Designing a nanobody against a YdhG-like domain-containing protein

The target is a YdhG-like domain-containing protein from Cytophagia.

Target sequence: MEEELFNQVRDTIISKHPEVTEGTMMSSPGIQLKGKNFAFFYKRSLTVRLGRDFEPESEGIHKYELLNPFKTKPPLKDWFVISYEEAEKWPMLAEIALNQMRSSK

Starting nanobody, numbered sequentially along the chain: EVQLVESGGGLVQAGGSLRLFCAASGFKEFAPEMAWLRQAPGKRREWVADIWKSAFNVYADSVKDRFTISRDNAKNTVSLQMNSLKPEDTAIYFCARFSDWINLKYQATHRPIGYWGQGTQVTVSS

Predicted structure:
């Protein structure tokens, strides 16, 4: 089940990184660093803040889209909705998003 | 049959360096994600570092900038270069293979790490 895998990814990254906590985003389960979400469960998918320069195909990821919470505006450029078809990549992508957030000043 | 064998441990003075090696055998292919963990006497096993197939490496805060994990896919080995060692780094060091995340979607059982080596002792004297 997609949500079960998300919860396992969340629990694993929390166990590895002391400042990472559970959260919520858009009323969905989320993962936070210092109160800021970098991942959440959305549309049965892992939705992660990978940054504008991330190129999913360079990591072999083909089933994704940009997060668009708007109906009449372009999608966000730094949040990616990663299909469950890419489930083996979800743990790595969560770590990448965390690293991006830690590296941002 | 799958085996992970750690080596390279020993006694070293604080500030010194050691390089640990993890040899993997019995896998059809080298796992996409390997890790080092450690266990100090009387403490729980703690995560040290991950290495991913894509060359993205992740480190625990306590070892960041001192330890380097690396991979040699041709030799099926992972290594851990440990510099600027401290007495608090004293532990048995284990390499591990993460359980296949894909299998969790079919069986509902979470196993983030599926295989462990026997460990190699690192002792850092002050």
């Amino acid at each position: 089940m997609e949500e079960e895998l998300f919860n396992q990814v969340r629990d694993t990254i929390i166990s590895k990184h002391p400042e990472v906590t559970e959260g919520t985003m858009m009323s969905s389960p989320g993962i936070q660093l210092k109160g800021k979400n970098f991942a959440f469960f959305y549309k049965r998918s892992l939705t992660v803040r990978l940054g504008r320069d991330f190129e999913p195909e360079s990591e072999g990821i083909h089933k994704y889209e940009l997060l668009n919470p708007f109906k009449t505006k372009p999608p966000l450029k730094d949040w990616f909705v990663i299909s469950y078809e890419e489930a083996e990549k979800w743990p790595m992508l969560a770590e990448i998003a965390l690293n991006q957030m830690r590296s941002s000043k | 049959e799958v085996q992970l064998v750690e080596s390279g441990g020993g006694l070293v003075q604080a500030g010194g360096s050691l390089r640990l090696f993890c040899a993997a055998s019995g896998f059809k292919e080298f796992a996409p994600e390997m890790a080092w963990l450690r266990q100090a006497p009387g403490k729980r096993r703690e995560w040290v570092a991950d290495i991913w197939k894509s060359a993205f490496n992740v480190y625990a805060d306590s070892v960041k900038d001192r330890f380097t994990i690396s991979r040699d896919n041709a030799k099926n080995t992972v290594s851990l270069q440990m510099n600027s060692l401290k007495p608090e780094d004293t532990a048995i060091y284990f390499c591990a293979r993460f359980s296949d995340w894909i299998n969790l979607k079919y069986q509902a059982t979470h196993r983030p790490i599926g295989y462990w080596g026997q460990g190699t002792q690192v002792t850092v004297s002050s």

All structures and binding outcomes here are computed predictions, with no measurements behind them.

Variant 1. Changing W to L at position 52, in the binder's CDR2, ranks worse than the starting design, which is the first baseline. W52 rests against target P91 and M92, whereas with leucine the binder cannot be placed reliably. Leucine is also hydrophobic, so this patch may need the broad, flat face of an aromatic ring.

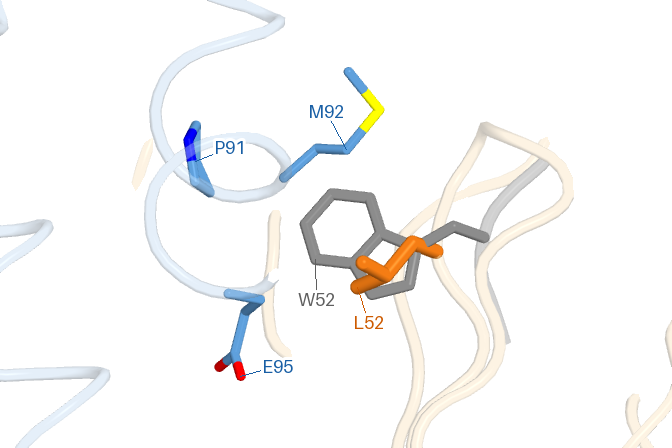
W to L at position 52, with the old side chain in gray, the new one in orange, and target P91, M92 and E95 in blue. The close-ups each come from a single predicted structure, whose polar contacts are dashed; some don't hold up in repeat predictions, and the text doesn't count them.

Variant 2. The substitution W to Q at position 52 is disfavored by the calculation. No dependable binding mode emerges. A flexible, polar amide is probably a poor cover for the nonpolar side chains of target P91 and M92.

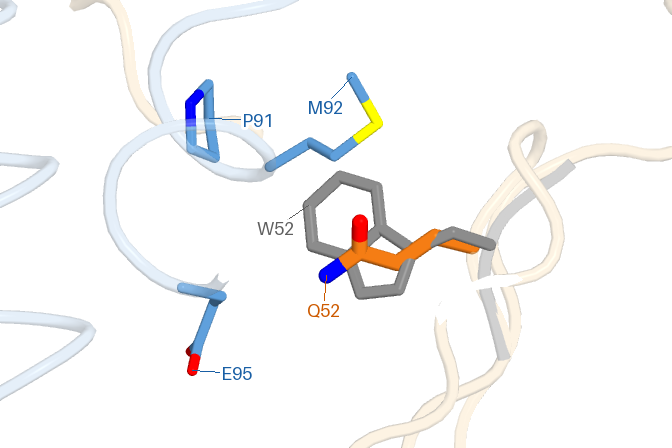
W to Q at position 52, overlaid on the baseline pose, near target P91, M92 and E95.

Variant 3. In CDR3, I to D at position 102 is expected to hurt binding. The isoleucine lies against target E88, and the aspartate variant has no well-defined placement. One plausible cause is that a nonpolar contact gives way to two neighboring negative charges.

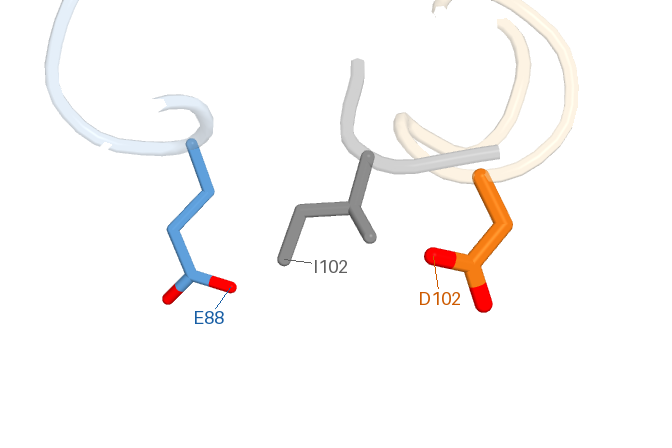
I to D at position 102, beside target E88.

Variant 4. With D to T at position 50, in CDR2, the design ranks lower. Binder D50 forms a salt bridge with target K16, although it also sits near the like-charged target E95. Threonine leaves the complex uncertain, which suggests that the bridge is worth more than relief from that repulsion.

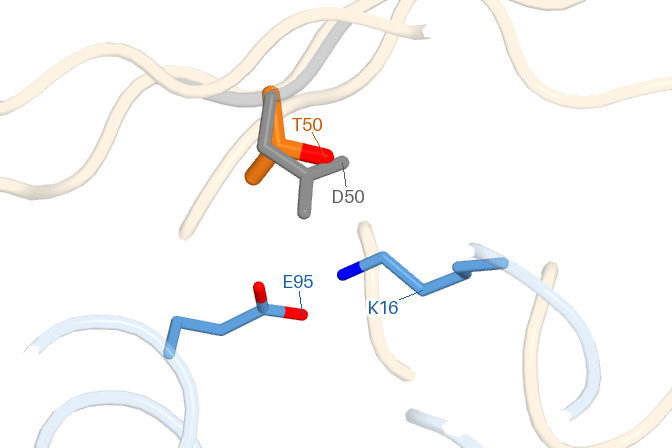
D to T at position 50, overlaid on the baseline pose, with target K16 and E95.

Variant 5. Changing D to R at position 50 is predicted to diminish binding. Arginine could in principle pair with target E95, but no trustworthy arrangement appears. It may be too long for the site, and it would bring a positive charge up to target K16, the aspartate's former partner.

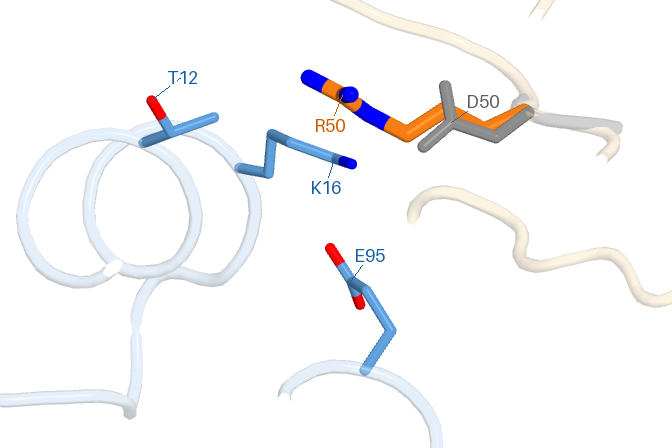
D to R at position 50, overlaid on the baseline pose, with target T12, K16 and E95.

Variant 6. The calculation disfavors V to W at position 58, in CDR2. Valine contacts target E95, while the tryptophan variant cannot be positioned with confidence. The large indole may need more room than this site offers.

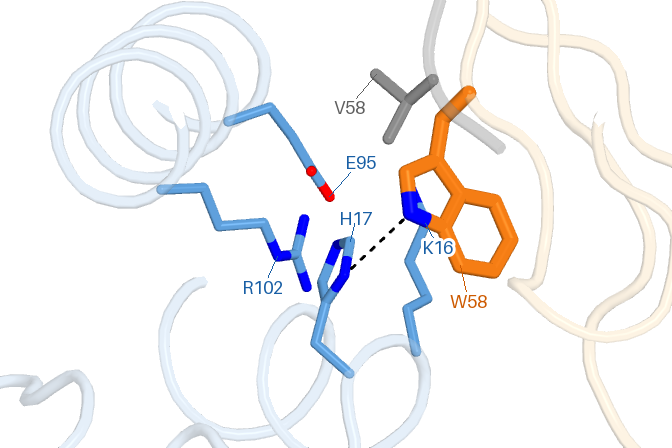
V to W at position 58, among target K16, H17, E95 and R102.

Variant 7. Also in CDR2, S to F at position 54 ranks worse. Serine makes a hydrogen bond to target E59, which a phenyl ring cannot supply. Losing that bond or adding bulk could be responsible, but the new geometry is too uncertain to say.

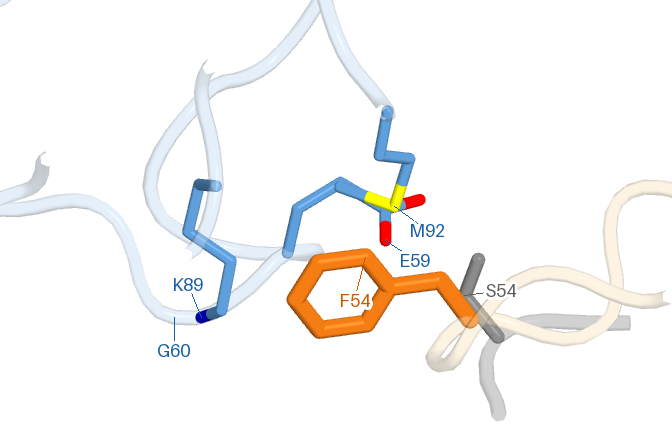
S to F at position 54, overlaid on the baseline pose, with target E59, G60, K89 and M92.

Variant 8. Four substitutions come together: W to F at position 52, F to Y at position 56, W to F at position 101 and R to G at position 111. The combination ranks higher and becomes the baseline. In CDR2, F52 keeps target P91 and M92 and adds E95, while Y56 keeps target I96 but trades E95 and N99 for M92. In CDR3, F101 retains target Q8, V9 and P91 but loses T12, and position 111 makes no lasting contact before or after. The binder also shifts: its F98 meets target T12, its V58 moves from target E95 to N99, and its E33 nears the like charge of target E95. All three substituted contact positions stay aromatic, but no single substitution can take the credit.

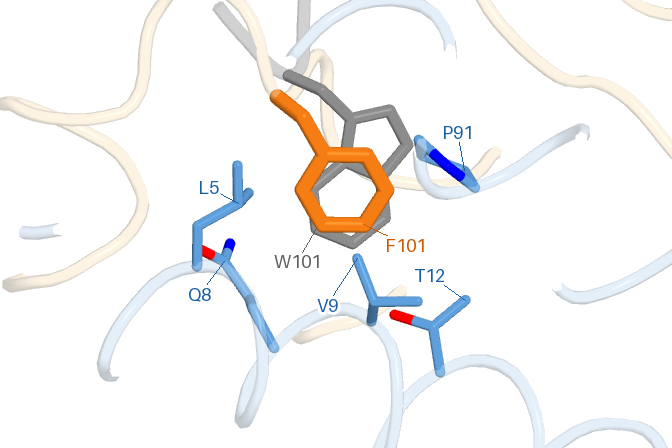
W to F at position 101, with target L5, Q8, V9, T12 and P91.

Variant 9. On this baseline, D to T at position 50 ranks far worse. Threonine cannot replace the salt bridge to target K16, and the binder's placement becomes unreliable. The altered interface apparently still depends on this charge pair.

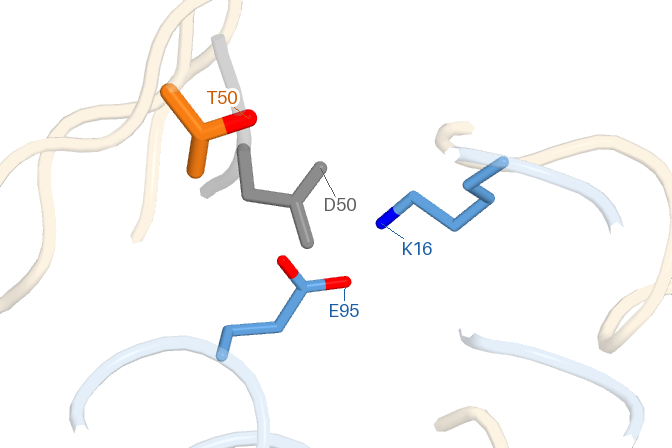
D to T at position 50, beside target K16 and E95.

Variant 10. The substitution F to R at position 52 is strongly disfavored by the calculation. The ring sits against target P91, M92 and E95, and arginine yields no convincing complex. Any attraction to E95 probably fails to repay the cost of burying a charge against proline and methionine.

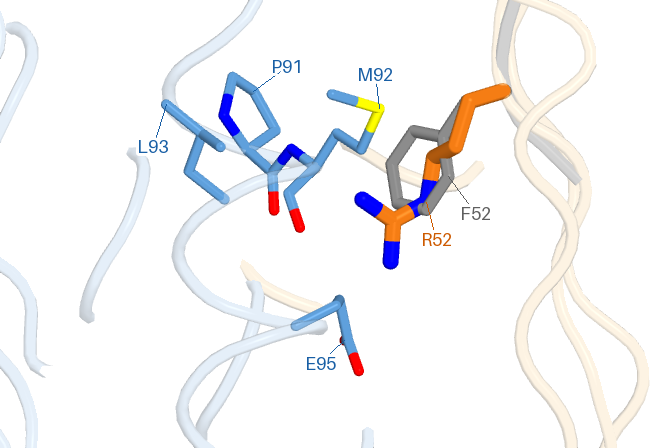
F to R at position 52, overlaid on the baseline pose, with target P91, M92, L93 and E95.

Variant 11. Changing D to N at position 50 is predicted to diminish binding sharply. The binding mode is again unresolved. Asparagine has nearly the size and shape of aspartate but is neutral, so this comparison points most directly to the charge, and its bridge to target K16, as what matters.

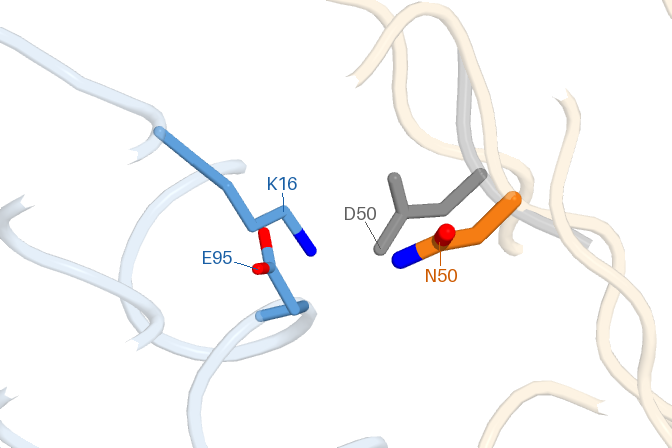
D to N at position 50, beside target K16 and E95.

Variant 12. In CDR3, D to Y at position 100 is predicted to boost binding greatly, and it is carried forward. Aspartate has no stable contact, whereas tyrosine reaches target L5, Q8, V9 and T12 on one helix and P91 on another. The binder shifts, returning its V58 from target N99 to E95 and taking its F98 off target K16. The likely gain comes from covering a fairly nonpolar patch with a ring, where a carboxylate would prefer to stay in water. Much of this is the surface that binder F101 touches in the preceding baseline.

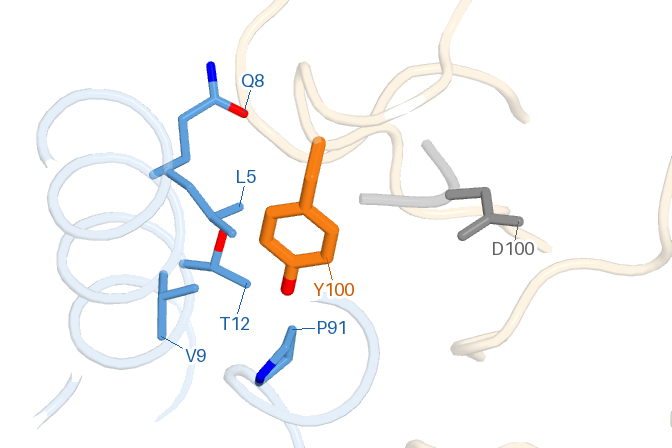
D to Y at position 100, with the old binder overlaid on the new pose, near target L5, Q8, V9, T12 and P91.

Variant 13. With F to K at position 52, the design ranks far lower than the new baseline. The contacts with target P91, M92 and E95 give way to an uncertain placement. Like arginine, lysine is flexible and charged, and it seems unable to stand in for an aromatic face.

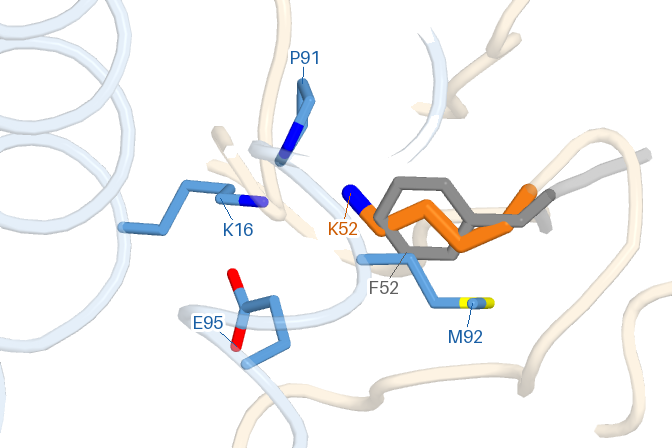
F to K at position 52, overlaid on the baseline pose, with target K16, P91, M92 and E95.

Variant 14. This variant combines P to H at position 32, F to I at position 52, F to S at position 101 and I to V at position 102, and it ranks far worse. In CDR1, P32 touches target E88, while H32 hydrogen-bonds to that residue's backbone and meets target P91. I52 keeps target M92 and E95 but loses P91. S101 replaces glancing contacts with target E4 and Q8 with a backbone hydrogen bond to Q8, and V102 keeps target Y84 but loses A87. As the binder moves, its F98 gains target K16 and its V58 leaves target E95. Reduced nonpolar contact may outweigh the new hydrogen bonds, though the four effects cannot be separated.

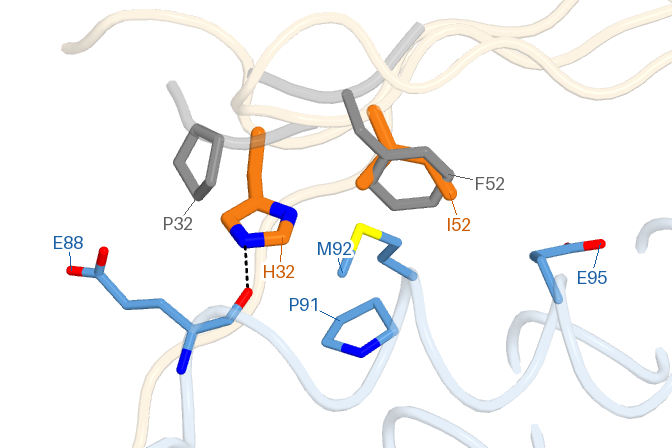
F to I at position 52 and P to H at position 32, with target E88, P91, M92 and E95.

Variant 15. Changing F to L at position 98, in CDR3, leaves the ranking about the same, and the baseline keeps F98. Leucine gives up the contact with target T12, while binder F101 settles against target E4. Either the lost contact contributes little or the new one compensates.

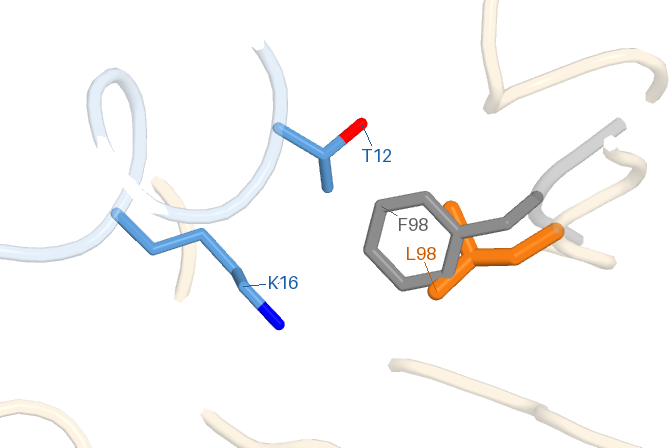
F to L at position 98, near target T12 and K16.

Variant 16. Together, E to T at position 33, Y to F at position 56, S to N at position 99 and Q to F at position 107 are expected to hurt binding. In CDR1, T33 loses the salt bridge that E33 makes with target K16. F56 keeps target M92 and I96 and adds E95. In CDR3, N99 loses serine's faint touch on target Q8, while F107 reaches Q8 from a previously unengaged position. The missing salt bridge is a reasonable suspect, but no variant tests it alone.

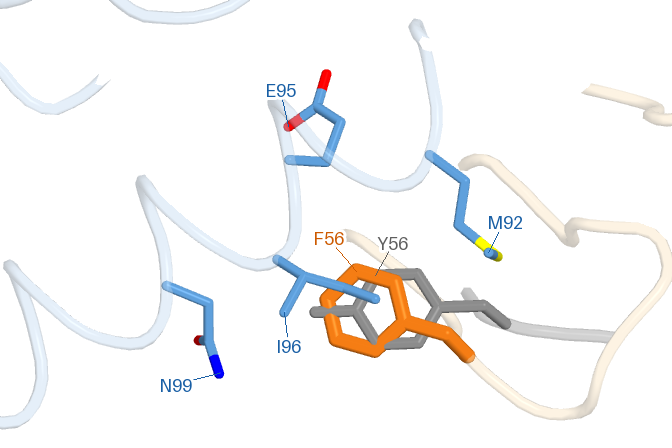
Y to F at position 56, with target M92, E95, I96 and N99.

Variant 17. The set of D to E at position 50, S to D at position 54, V to I at position 58 and Y to P at position 100 ranks far lower. E50 preserves the bridge to target K16 and remains near target E95. D54 pairs with target K89, where serine only grazes E59 and M92, and I58 extends valine's contact with target E95 to I96 and N99. P100, however, retains just a trace of contact with target P91 out of tyrosine's whole patch. In the shifted complex, binder E33 loses its bridge to target K16 and binder F52 leaves target P91, while binder Y56 and F98 gain target E59 and K16, respectively. Losing tyrosine probably matters, given variant 12, but the other substitutions may contribute.

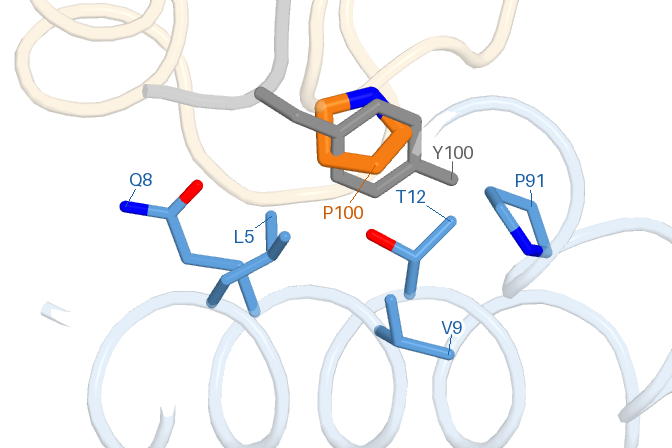
Y to P at position 100, with target L5, Q8, V9, T12 and P91.

Variant 18. Combining Y to R at position 56, V to T at position 58, F to I at position 98 and F to L at position 101 is heavily disfavored by the calculation. R56 leaves target M92 and I96 for a salt bridge with E59. T58 and I98 keep their respective contacts with target E95 and T12, and L101 swaps light contacts with target E4 and Q8 for a backbone hydrogen bond to Q8. The binder repositions, bringing framework L37, R44 and W47 against target K16, P18 and E95, respectively, while its F52 loses E95. Uncovering the hydrophobic M92 and I96 may cost more than the bridge returns, although this variant does not isolate that effect.

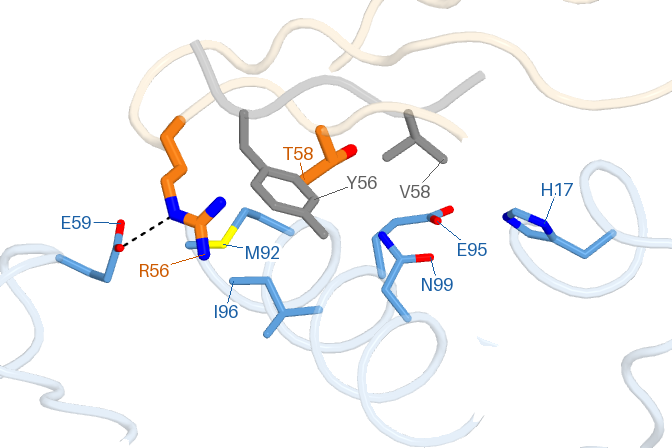
Y to R at position 56 and V to T at position 58, with target H17, E59, M92, E95, I96 and N99.

Variant 19. In CDR1, F to S at position 30 ranks better and is kept. Neither side chain makes a persistent contact with the target, so the contacts do not explain the gain.

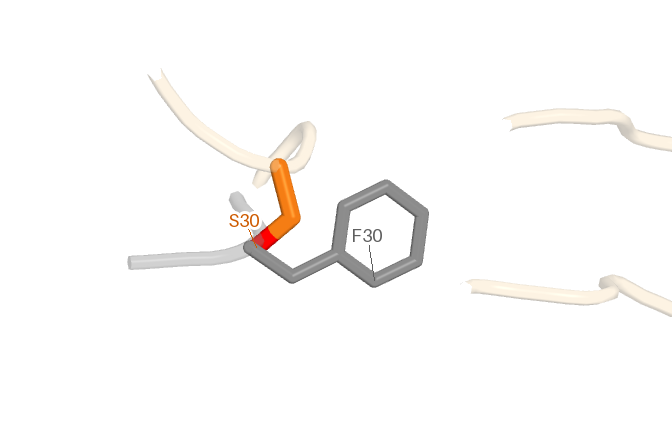
F to S at position 30, with no target residue close enough to be drawn.

Variant 19 is the best design overall. It carries the substitutions of variants 8, 12 and 19, ranks far higher than the start, and has a confidently predicted interface.

Final sequence: EVQLVESGGGLVQAGGSLRLFCAASGFKESAPEMAWLRQAPGKRREWVADIFKSAYNVYADSVKDRFTISRDNAKNTVSLQMNSLKPEDTAIYFCARFSYFINLKYQATHGPIGYWGQGTQVTVSS

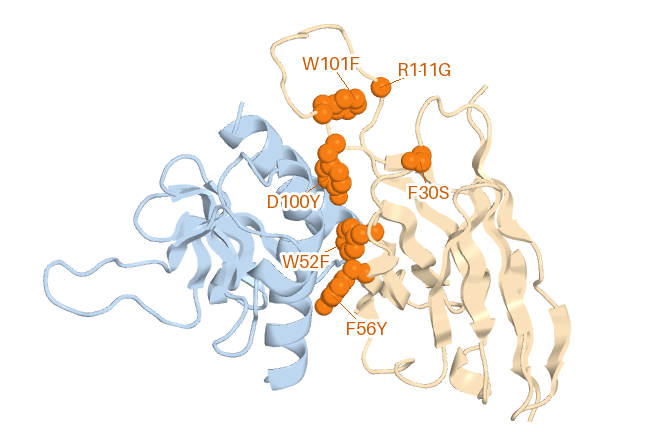
The whole final complex, with the target in pale blue, the binder in pale orange, and side chains that differ from the start as orange spheres.

Against this target, the predictions favor aromatic rings on the helical surface and negative charge beside target K16. The best-supported binder positions are 100, where tyrosine covers target L5, Q8, V9, T12 and P91; 52, where phenylalanine or tryptophan lies over target P91 and M92; and 50, where aspartate pairs with target K16 despite the nearby E95. With less direct support, they favor binder E33 as a second partner for K16, an aromatic residue at position 56 against target M92 and I96, and a nonpolar residue at position 102 near target A87 and E88. The binder's framework completes the modelled interface, with W47 against target K16, H17 and E95, while position 98 tolerates leucine as well as phenylalanine.

The predictions argue against neutralizing or reversing the charge at position 50, putting an aliphatic, polar or positively charged side chain at 52, adding bulky rings at 54 or 58, and placing aspartate at 100 or 102. They also disfavor the combinations that gain hydrogen bonds or salt bridges while giving up the central aromatic contacts.